Student: The target is a helix-turn-helix domain-containing protein from Coriobacteriia, possibly just one domain of it: MSYQNLKAELKRAGATYSDVGELLGLSSNSVNLKINGRVPFTVPEAKAVQRKFCVDATLDYLFEDDAMGEQSMTRDSA

The starting antibody Fv, numbered sequentially along each chain, is: VH: DVQLQESGPGLVKPSQSLSLTCSVTGYSATKSKPGSWIRQFPGNKLEWMGYILSSGRGDFNPSLKSRFSITRDTSKNQFFLKLNSVTTEDTATYYCTRSIPILDALAFWGQGTSVTVSS VL: DIQLTQTTSSLSASLGDRVTISCRASQDIDNYLNWYQQKPDGTVKLLIYYSSRLFSGVPSRFTASGSGRDYSLAISNLEQEDIATYFCQQNVSRPWTFGGGTKLEIK

In silico complex, binder last:
């Protein structure tokens, strides 16, 4: 449903959804839909976000979704 | 069509601050996009200086340390460079640029403005 | 920081020729390599992005390829307007860096 690790890393970096929208050529509402799993990220978009804002995190970590995140929530609920 | 133009003084004395303006015009000028500064030294070496987002956040080349800042005025479609404590090593042509989305290549460049740091 | 090396600093060629300009990165840059043209008057234009993608409005006689650390720009059927300096640039990792440039002259 949503990418909780991506949300946390963007918050840690101080990057707003508007900042992500500037990078991707999207409105902040469109970014919100993608982060909440309503609209998919393309691979180029995901790589761009990681390179710009989240350089210390892997793509696998950032884009672990709610279904997979729920399976992984036993590690820290982050 | 997006057009960028640098403006500011061509001569700055050592130890003073360099201030430059990038003015953005064209169809999408009012849409916020990341703005960047690039400089070219005598001998043609290009250096990426940093970028700014519409939020005011950015990232800078570590070589500039705390001397460098970028700001913006979205109401005027402008962004600005300030470089403090300049030396003759800061003599360069300064370009402002704007990137394409996602792949972030520098698609739009101003004409460049020559800045000499000399006593 | 990632260094980009353009070993040829200048080239001389004739109208109609094909030339190739090389760029080698100090590490794998995963195709995040762009090419720029700087005209003698100082104006700069994007030619190629992401290793091989032609930017809008750029003539198809410009092509590019590469992967990993090794990239090249090819210009076919050289024209007078191609007199310029060509720079590669990586944008995989900050600080973004440029090659030293290759100046193309037409005899």
């Amino acid at each position: 449903m949503s990418y909780q690790n991506l949300k946390a890393e963007l918050k840690r970096a101080g990057a707003t959804y508007s900042d992500v929208g500037e990078l991707l050529g999207l409105s902040s509402n469109s970014v919100n839909l993608k982060i909440n799993g309503r609209v998919p990220f393309t691979v180029p978009e995901a790589k761009a976000v990681q390179r710009k804002f989240c350089v210390d995190a892997t793509l696998d970590y950032l884009f672990e979704d709610d279904a997979m995140g729920e399976q992984s929530m036993t590690r820290d609920s982050a | 069509d997006v057009q960028l133009q640098e403006s500011g003084p061509g001569l700055v004395k050592p130890s003073q601050s360099l201030s430059l303006t990038c003015s953005v015009t064209g169809y999408s000028a009012t849409k916020s996009k990341p703005g960047s500064w690039i400089r070219q030294f005598p001998g043609n070496k290009l250096e990426w200086m940093g970028y700014i987002l519409s939020s005011g956040r950015g990232d800078f080349n570590p070589s500039l340390k705390s001397r460098f800042s970028i700001t913006r005025d979205t109401s005027k479609n402008q962004f600005f460079l300030k470089l403090n404590s300049v030396t003759t090593e800061d003599t360069a042509t300064y370009y402002c640029t704007r990137s394409i989305p996602i792949l972030d290549a520098l698609a739009f460049w101003g004409q460049g403005t020559s800045v000499t740091v000399s006593s | 920081d990632i260094q980009l090396t353009q070993t040829t600093s200048s080239l001389s060629a004739s109208l109609g020729d094909r030339v190739t300009i090389s760029c080698r990165a100090s590490q794998d840059i995963d195709n995040y390599l762009n090419w720029y043209q700087q005209k003698p008057d100082g104006t700069v234009k994007l030619l190629i992005y992401y290793s091989s993608r032609l930017f809008s409005g750029v003539p198809s006689r410009f092509t590019a390829s590469g992967s990993g650390r090794d990239y090249s720009l090819a210009i076919s059927n050289l024209e007078q307007e191609d007199i310029a300096t060509y720079f590669c640039q990586q944008n995989v990792s900050r600080p973004w860096t440029f090659g030293g440039g290759t100046k193309l002259e037409i005899k």

Tutor: All the structures and binding effects we discuss are computed, not measured.

Student: The first mutant has heavy-chain L53Y, R57W and P101F. L53 lies against target D19, E22 and F53; R57 hydrogen-bonds to the target backbone at A13 and G14; P101 meets target L24 and G25. What happens?

Tutor: Predicted binding is much weaker, with no reliable placement on the target. The aromatic rings may crowd the interface, but none can be blamed individually.

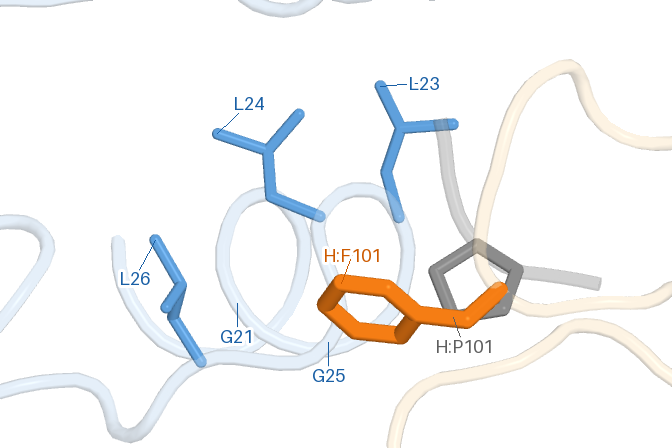
Heavy-chain P101F, overlaid on the starting pose near target L24 and G25, with the old side chain gray, the new orange and target residues blue. Dashes in these pictures mark polar contacts in a single prediction; the text follows the consensus of the predictions, so the two can differ.

Student: What about heavy-chain R57Y with light-chain V92L and R94Y? V92 grazes target R51, and R94 hydrogen-bonds to the target backbone at R51 and K52.

Tutor: Predicted affinity rises, making this the incumbent. Y57 rests against target G14, A15 and F53, Y94 hydrogen-bonds to target K52, and L92 stays peripheral. Removing a positive charge beside target R51 and K52 may help, though no substitution is isolated.

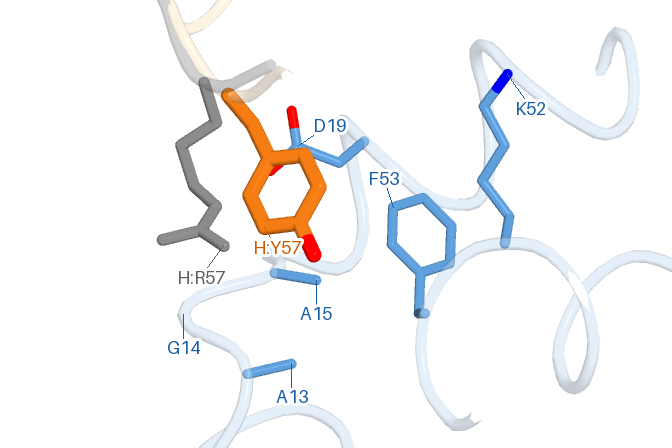
Heavy-chain R57Y beside target G14, A15 and F53.

Student: Next come heavy-chain S54R and I102M. S54 hydrogen-bonds to target E22 through both backbone and side chain. I102, in CDR-H3, touches target L24, P44 and E45, and its backbone bonds to target L23 and R51.

Tutor: The modelled interaction gets far weaker. R54 keeps only the backbone bond, M102 loses the R51 bond, and heavy-chain P101 leaves target L24. Serine's short hydroxyl may suit E22 better than a long arginine, despite the complementary charge.

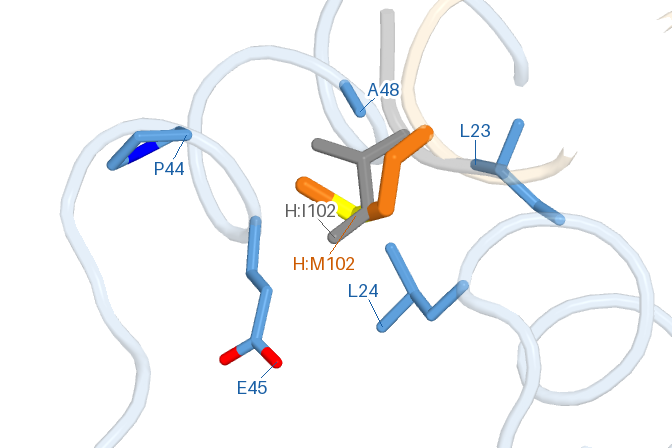
Heavy-chain I102M among target L24, P44 and E45.

Student: And heavy-chain Y57V with light-chain Y32F? Y57 covers target G14, A15 and F53, while Y32 lies along target R51 and hydrogen-bonds to it.

Tutor: The pair is predicted to be very harmful, and the binding arrangement becomes uncertain. Phenylalanine lacks the hydroxyl for that bond, and valine may be too short for its patch.

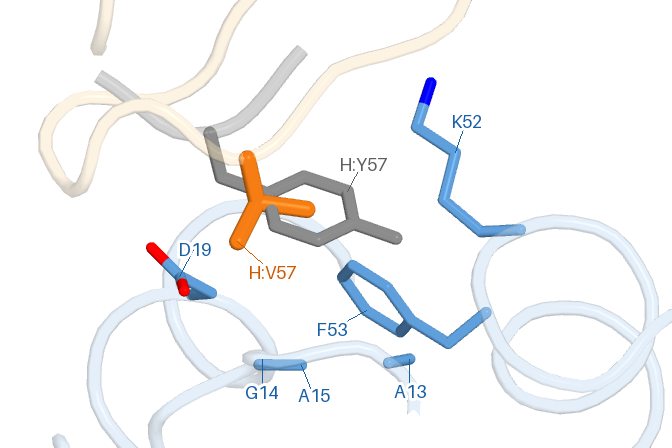
Heavy-chain Y57V near target G14, A15 and F53.

Student: Suppose heavy-chain I102A shrinks the side chain against target L24 and P44, and light-chain Y94K replaces the partner of target K52?

Tutor: Predicted affinity falls steeply, leaving no trustworthy complex. Alanine probably gives up nonpolar contact, and lysine could repel K52.

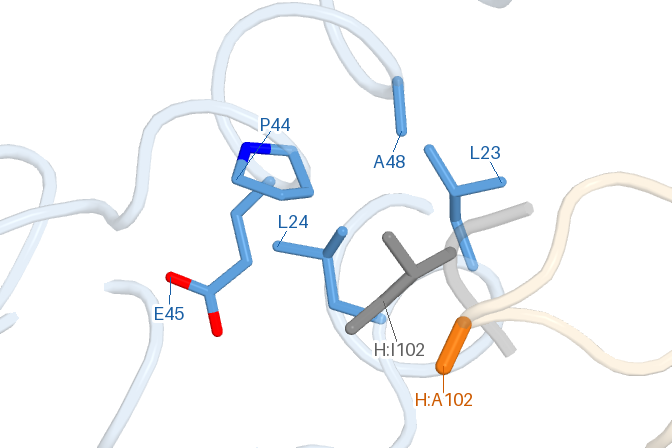
Heavy-chain I102A beside target L24, P44 and E45.

Student: How about heavy-chain L53Y and S54N, both at target E22, plus light-chain N91D, where the asparagine only brushes target R51?

Tutor: Predicted binding is far weaker, and the model cannot settle on a pose. This stretch of CDR-H2 may lack room for larger residues, although N91D could contribute too.

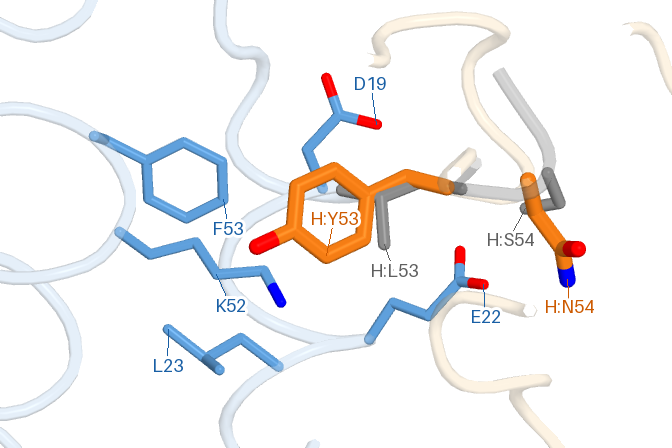
Heavy-chain L53Y and S54N, overlaid on the incumbent's pose near target D19, E22 and F53.

Student: Now heavy-chain Y57R, I102V and L103Y. Y57 adjoins target A15 and F53, I102 meets target L24 and P44, and L103 hardly reaches target R51.

Tutor: Together they are predicted to be harmless, without a clear gain, so the incumbent stays. R57 touches A15 and F53 and bonds to the target's A13 backbone. V102 keeps its side-chain contacts but loses the R51 bond, and heavy-chain P101 leaves target L24. Y103 reaches P44, perhaps offsetting those losses.

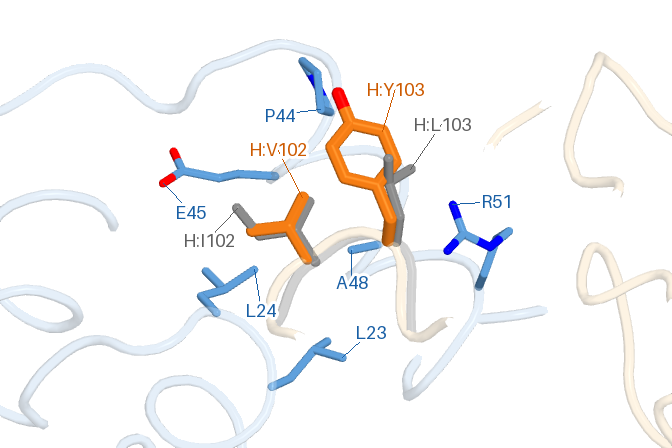
Heavy-chain I102V and L103Y near target L24, P44 and R51.

Student: What of heavy-chain S32M, Y57K and P101D? The original residues touch target E22, the target's G14 patch, and target L24 and G25, respectively.

Tutor: The modelled interaction weakens sharply, with no dependable pose to inspect. Aspartate may be a poor neighbor for nonpolar L24, but that is only one possible cause.

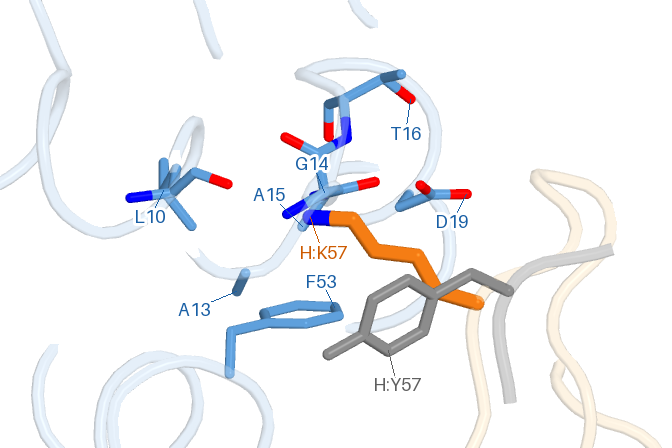
Heavy-chain Y57K, overlaid on the incumbent's pose near target G14, A15 and F53.

Student: Then heavy-chain L53N and I102Y with light-chain Y94W? L53 meets target F53, I102 meets target L24 and P44, and Y94 bonds to target K52.

Tutor: These are predicted to be strongly harmful, and the docking is unclear. Asparagine sacrifices a nonpolar contact, tyrosine may overfill the isoleucine's space, and tryptophan lacks the hydroxyl.

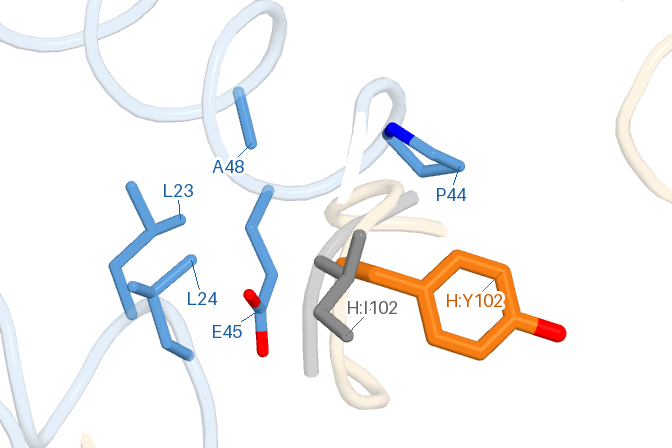
Heavy-chain I102Y, overlaid on the incumbent's pose near target L24, P44 and E45.

Student: Consider heavy-chain S32V, P34L and I102L. S32 and P34, in CDR-H1, flank target E22, and I102 touches target L24, P44 and E45.

Tutor: Predicted affinity falls. V32 makes no lasting contact, and L34 only skims target E22 and K52. L102 keeps E45 and the bond to target L23 but loses L24, P44 and the R51 bond; heavy-chain P101 also loses L24. Leucine is isoleucine's isomer, so branching may matter here.

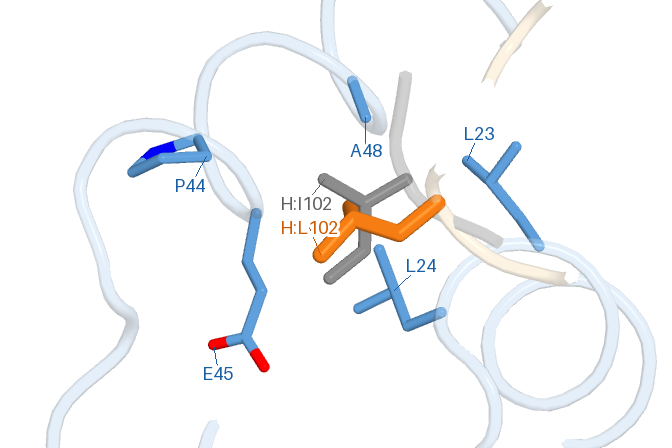
Heavy-chain I102L beside target L24, P44 and E45.

Student: What about heavy-chain L103Y with D104E? L103 is marginal at target R51, and D104 forms a salt bridge with target K52.

Tutor: Predicted binding is stronger, and this mutant becomes the incumbent. Y103 lies against target P44. E104 keeps the salt bridge and adds close contact with target L23 and K52. A ring against proline and a longer acidic side chain plausibly enlarge the interface, though their shares are unknown.

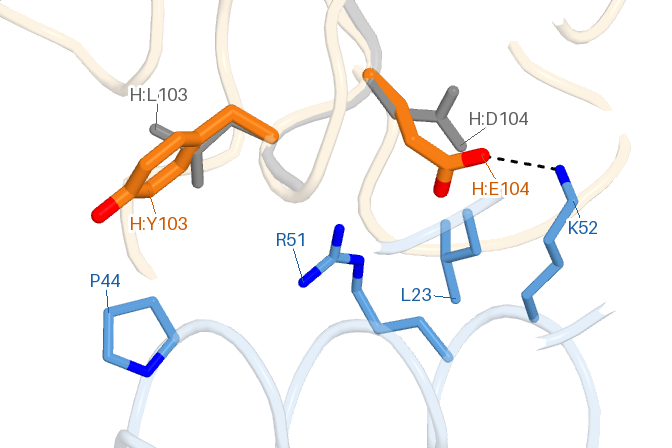
Heavy-chain L103Y and D104E with target L23, P44 and K52.

Student: And heavy-chain Y51F with light-chain L92I? Y51 leans on target K52, and L92 scarcely meets target R51.

Tutor: Predicted affinity is essentially unchanged, so neither is kept. Both contacts persist, suggesting that the ring at heavy-chain 51 serves without its hydroxyl.

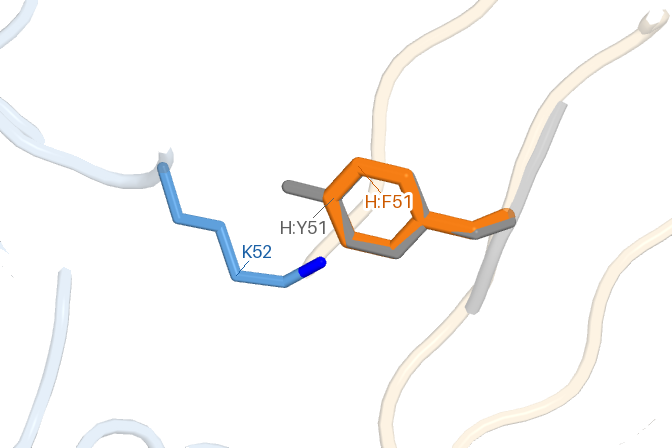
Heavy-chain Y51F next to target K52.

Student: What if heavy-chain P34H and P101I replace the prolines touching target E22 and target L24 and G25, respectively?

Tutor: The modelled interaction gets much weaker, and no pose is convincing. These compact, rigid residues may hold their loops in shape.

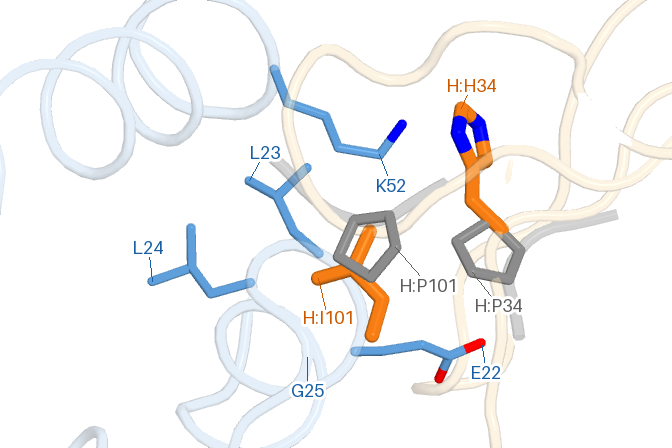
Heavy-chain P34H and P101I, overlaid on the incumbent's pose near target E22, L24 and G25.

Student: Take heavy-chain I102V with light-chain N91D and Y94Q. I102 sits by target L24 and P44, N91 grazes target R51, and Y94 both touches and hydrogen-bonds to target K52.

Tutor: Predicted binding is weaker. V102 keeps its side-chain contacts but loses the R51 bond, D91 gains a backbone bond to R51, and Q94 almost loses K52. Since valine appeared in a harmless mutant earlier, I suspect the missing tyrosine, though the backgrounds differ.

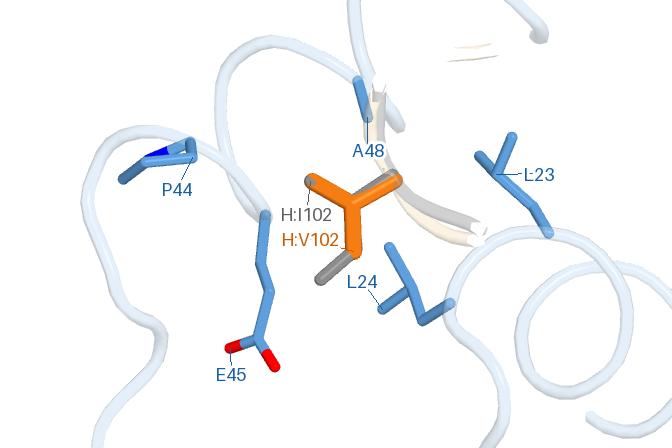
Heavy-chain I102V among target L24, P44 and E45.

Student: How do heavy-chain L53P and light-chain Y32F fare? L53 contacts target D19, E22 and F53, and Y32 bonds to target R51.

Tutor: Predicted affinity drops greatly, and the complex is poorly defined. Proline could distort CDR-H2, while phenylalanine again lacks the bonding hydroxyl.

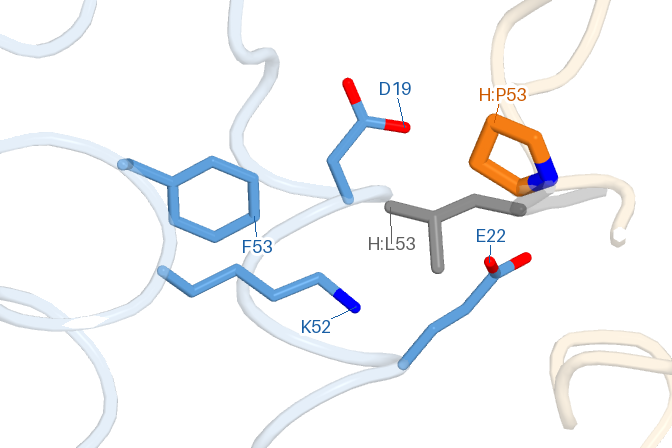
Heavy-chain L53P near target D19, E22 and F53.

Student: And heavy-chain S54Q and S55G with light-chain N91T? The serines hydrogen-bond to target E22 and D19, respectively, and N91 brushes target R51.

Tutor: The combination is predicted to be very harmful, with no credible pose. Losing both hydroxyls probably loosens the hold on those acidic residues.

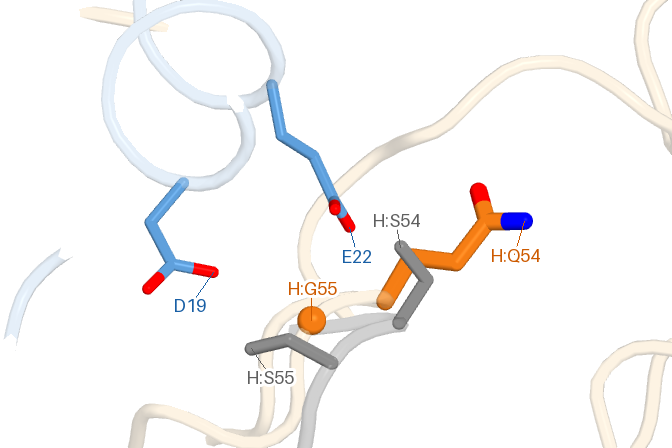
Heavy-chain S54Q and S55G, overlaid on the incumbent's pose near target D19 and E22.

Student: Which design is best overall?

Tutor: The incumbent, with heavy-chain R57Y, L103Y and D104E and light-chain V92L and R94Y. Its predicted binding is much stronger than the starting design's, and its interface is confidently modelled: VH: DVQLQESGPGLVKPSQSLSLTCSVTGYSATKSKPGSWIRQFPGNKLEWMGYILSSGYGDFNPSLKSRFSITRDTSKNQFFLKLNSVTTEDTATYYCTRSIPIYEALAFWGQGTSVTVSS VL: DIQLTQTTSSLSASLGDRVTISCRASQDIDNYLNWYQQKPDGTVKLLIYYSSRLFSGVPSRFTASGSGRDYSLAISNLEQEDIATYFCQQNLSYPWTFGGGTKLEIK

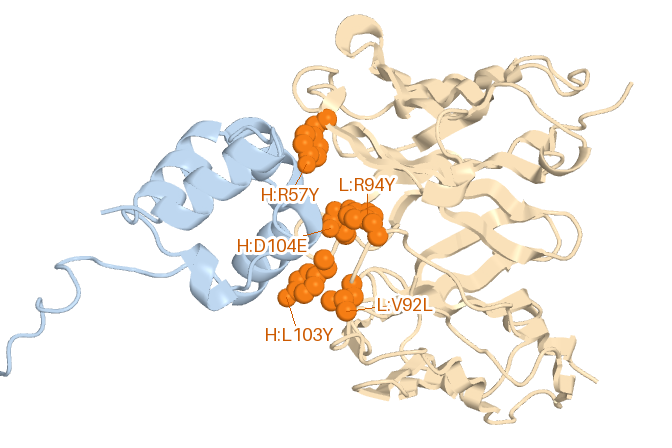
The final complex, with the target pale blue, the binder pale orange and side chains that differ from the start as orange spheres.

Student: So what does this target want?

Tutor: The predictions favor small hydroxyl side chains at heavy-chain 54 and 55 for target E22 and D19, supported by heavy-chain P34 and L53. Near target L24 and P44, they favor heavy-chain P101, a beta-branched residue such as isoleucine at 102, and tyrosine at 103. Heavy-chain 57 takes tyrosine or arginine.

The target's basic residues suit acids and aromatics: K52 meets heavy-chain E104, a ring at heavy-chain 51 and light-chain Y94; R51 meets light-chain Y32; and K47 forms a salt bridge with light-chain D30.

The predictions argue against replacing heavy-chain L53, the contacting serines or prolines, or those light-chain tyrosines, and against making heavy-chain 102 tiny or bulky. Every mutant combines substitutions, so these preferences remain inferences.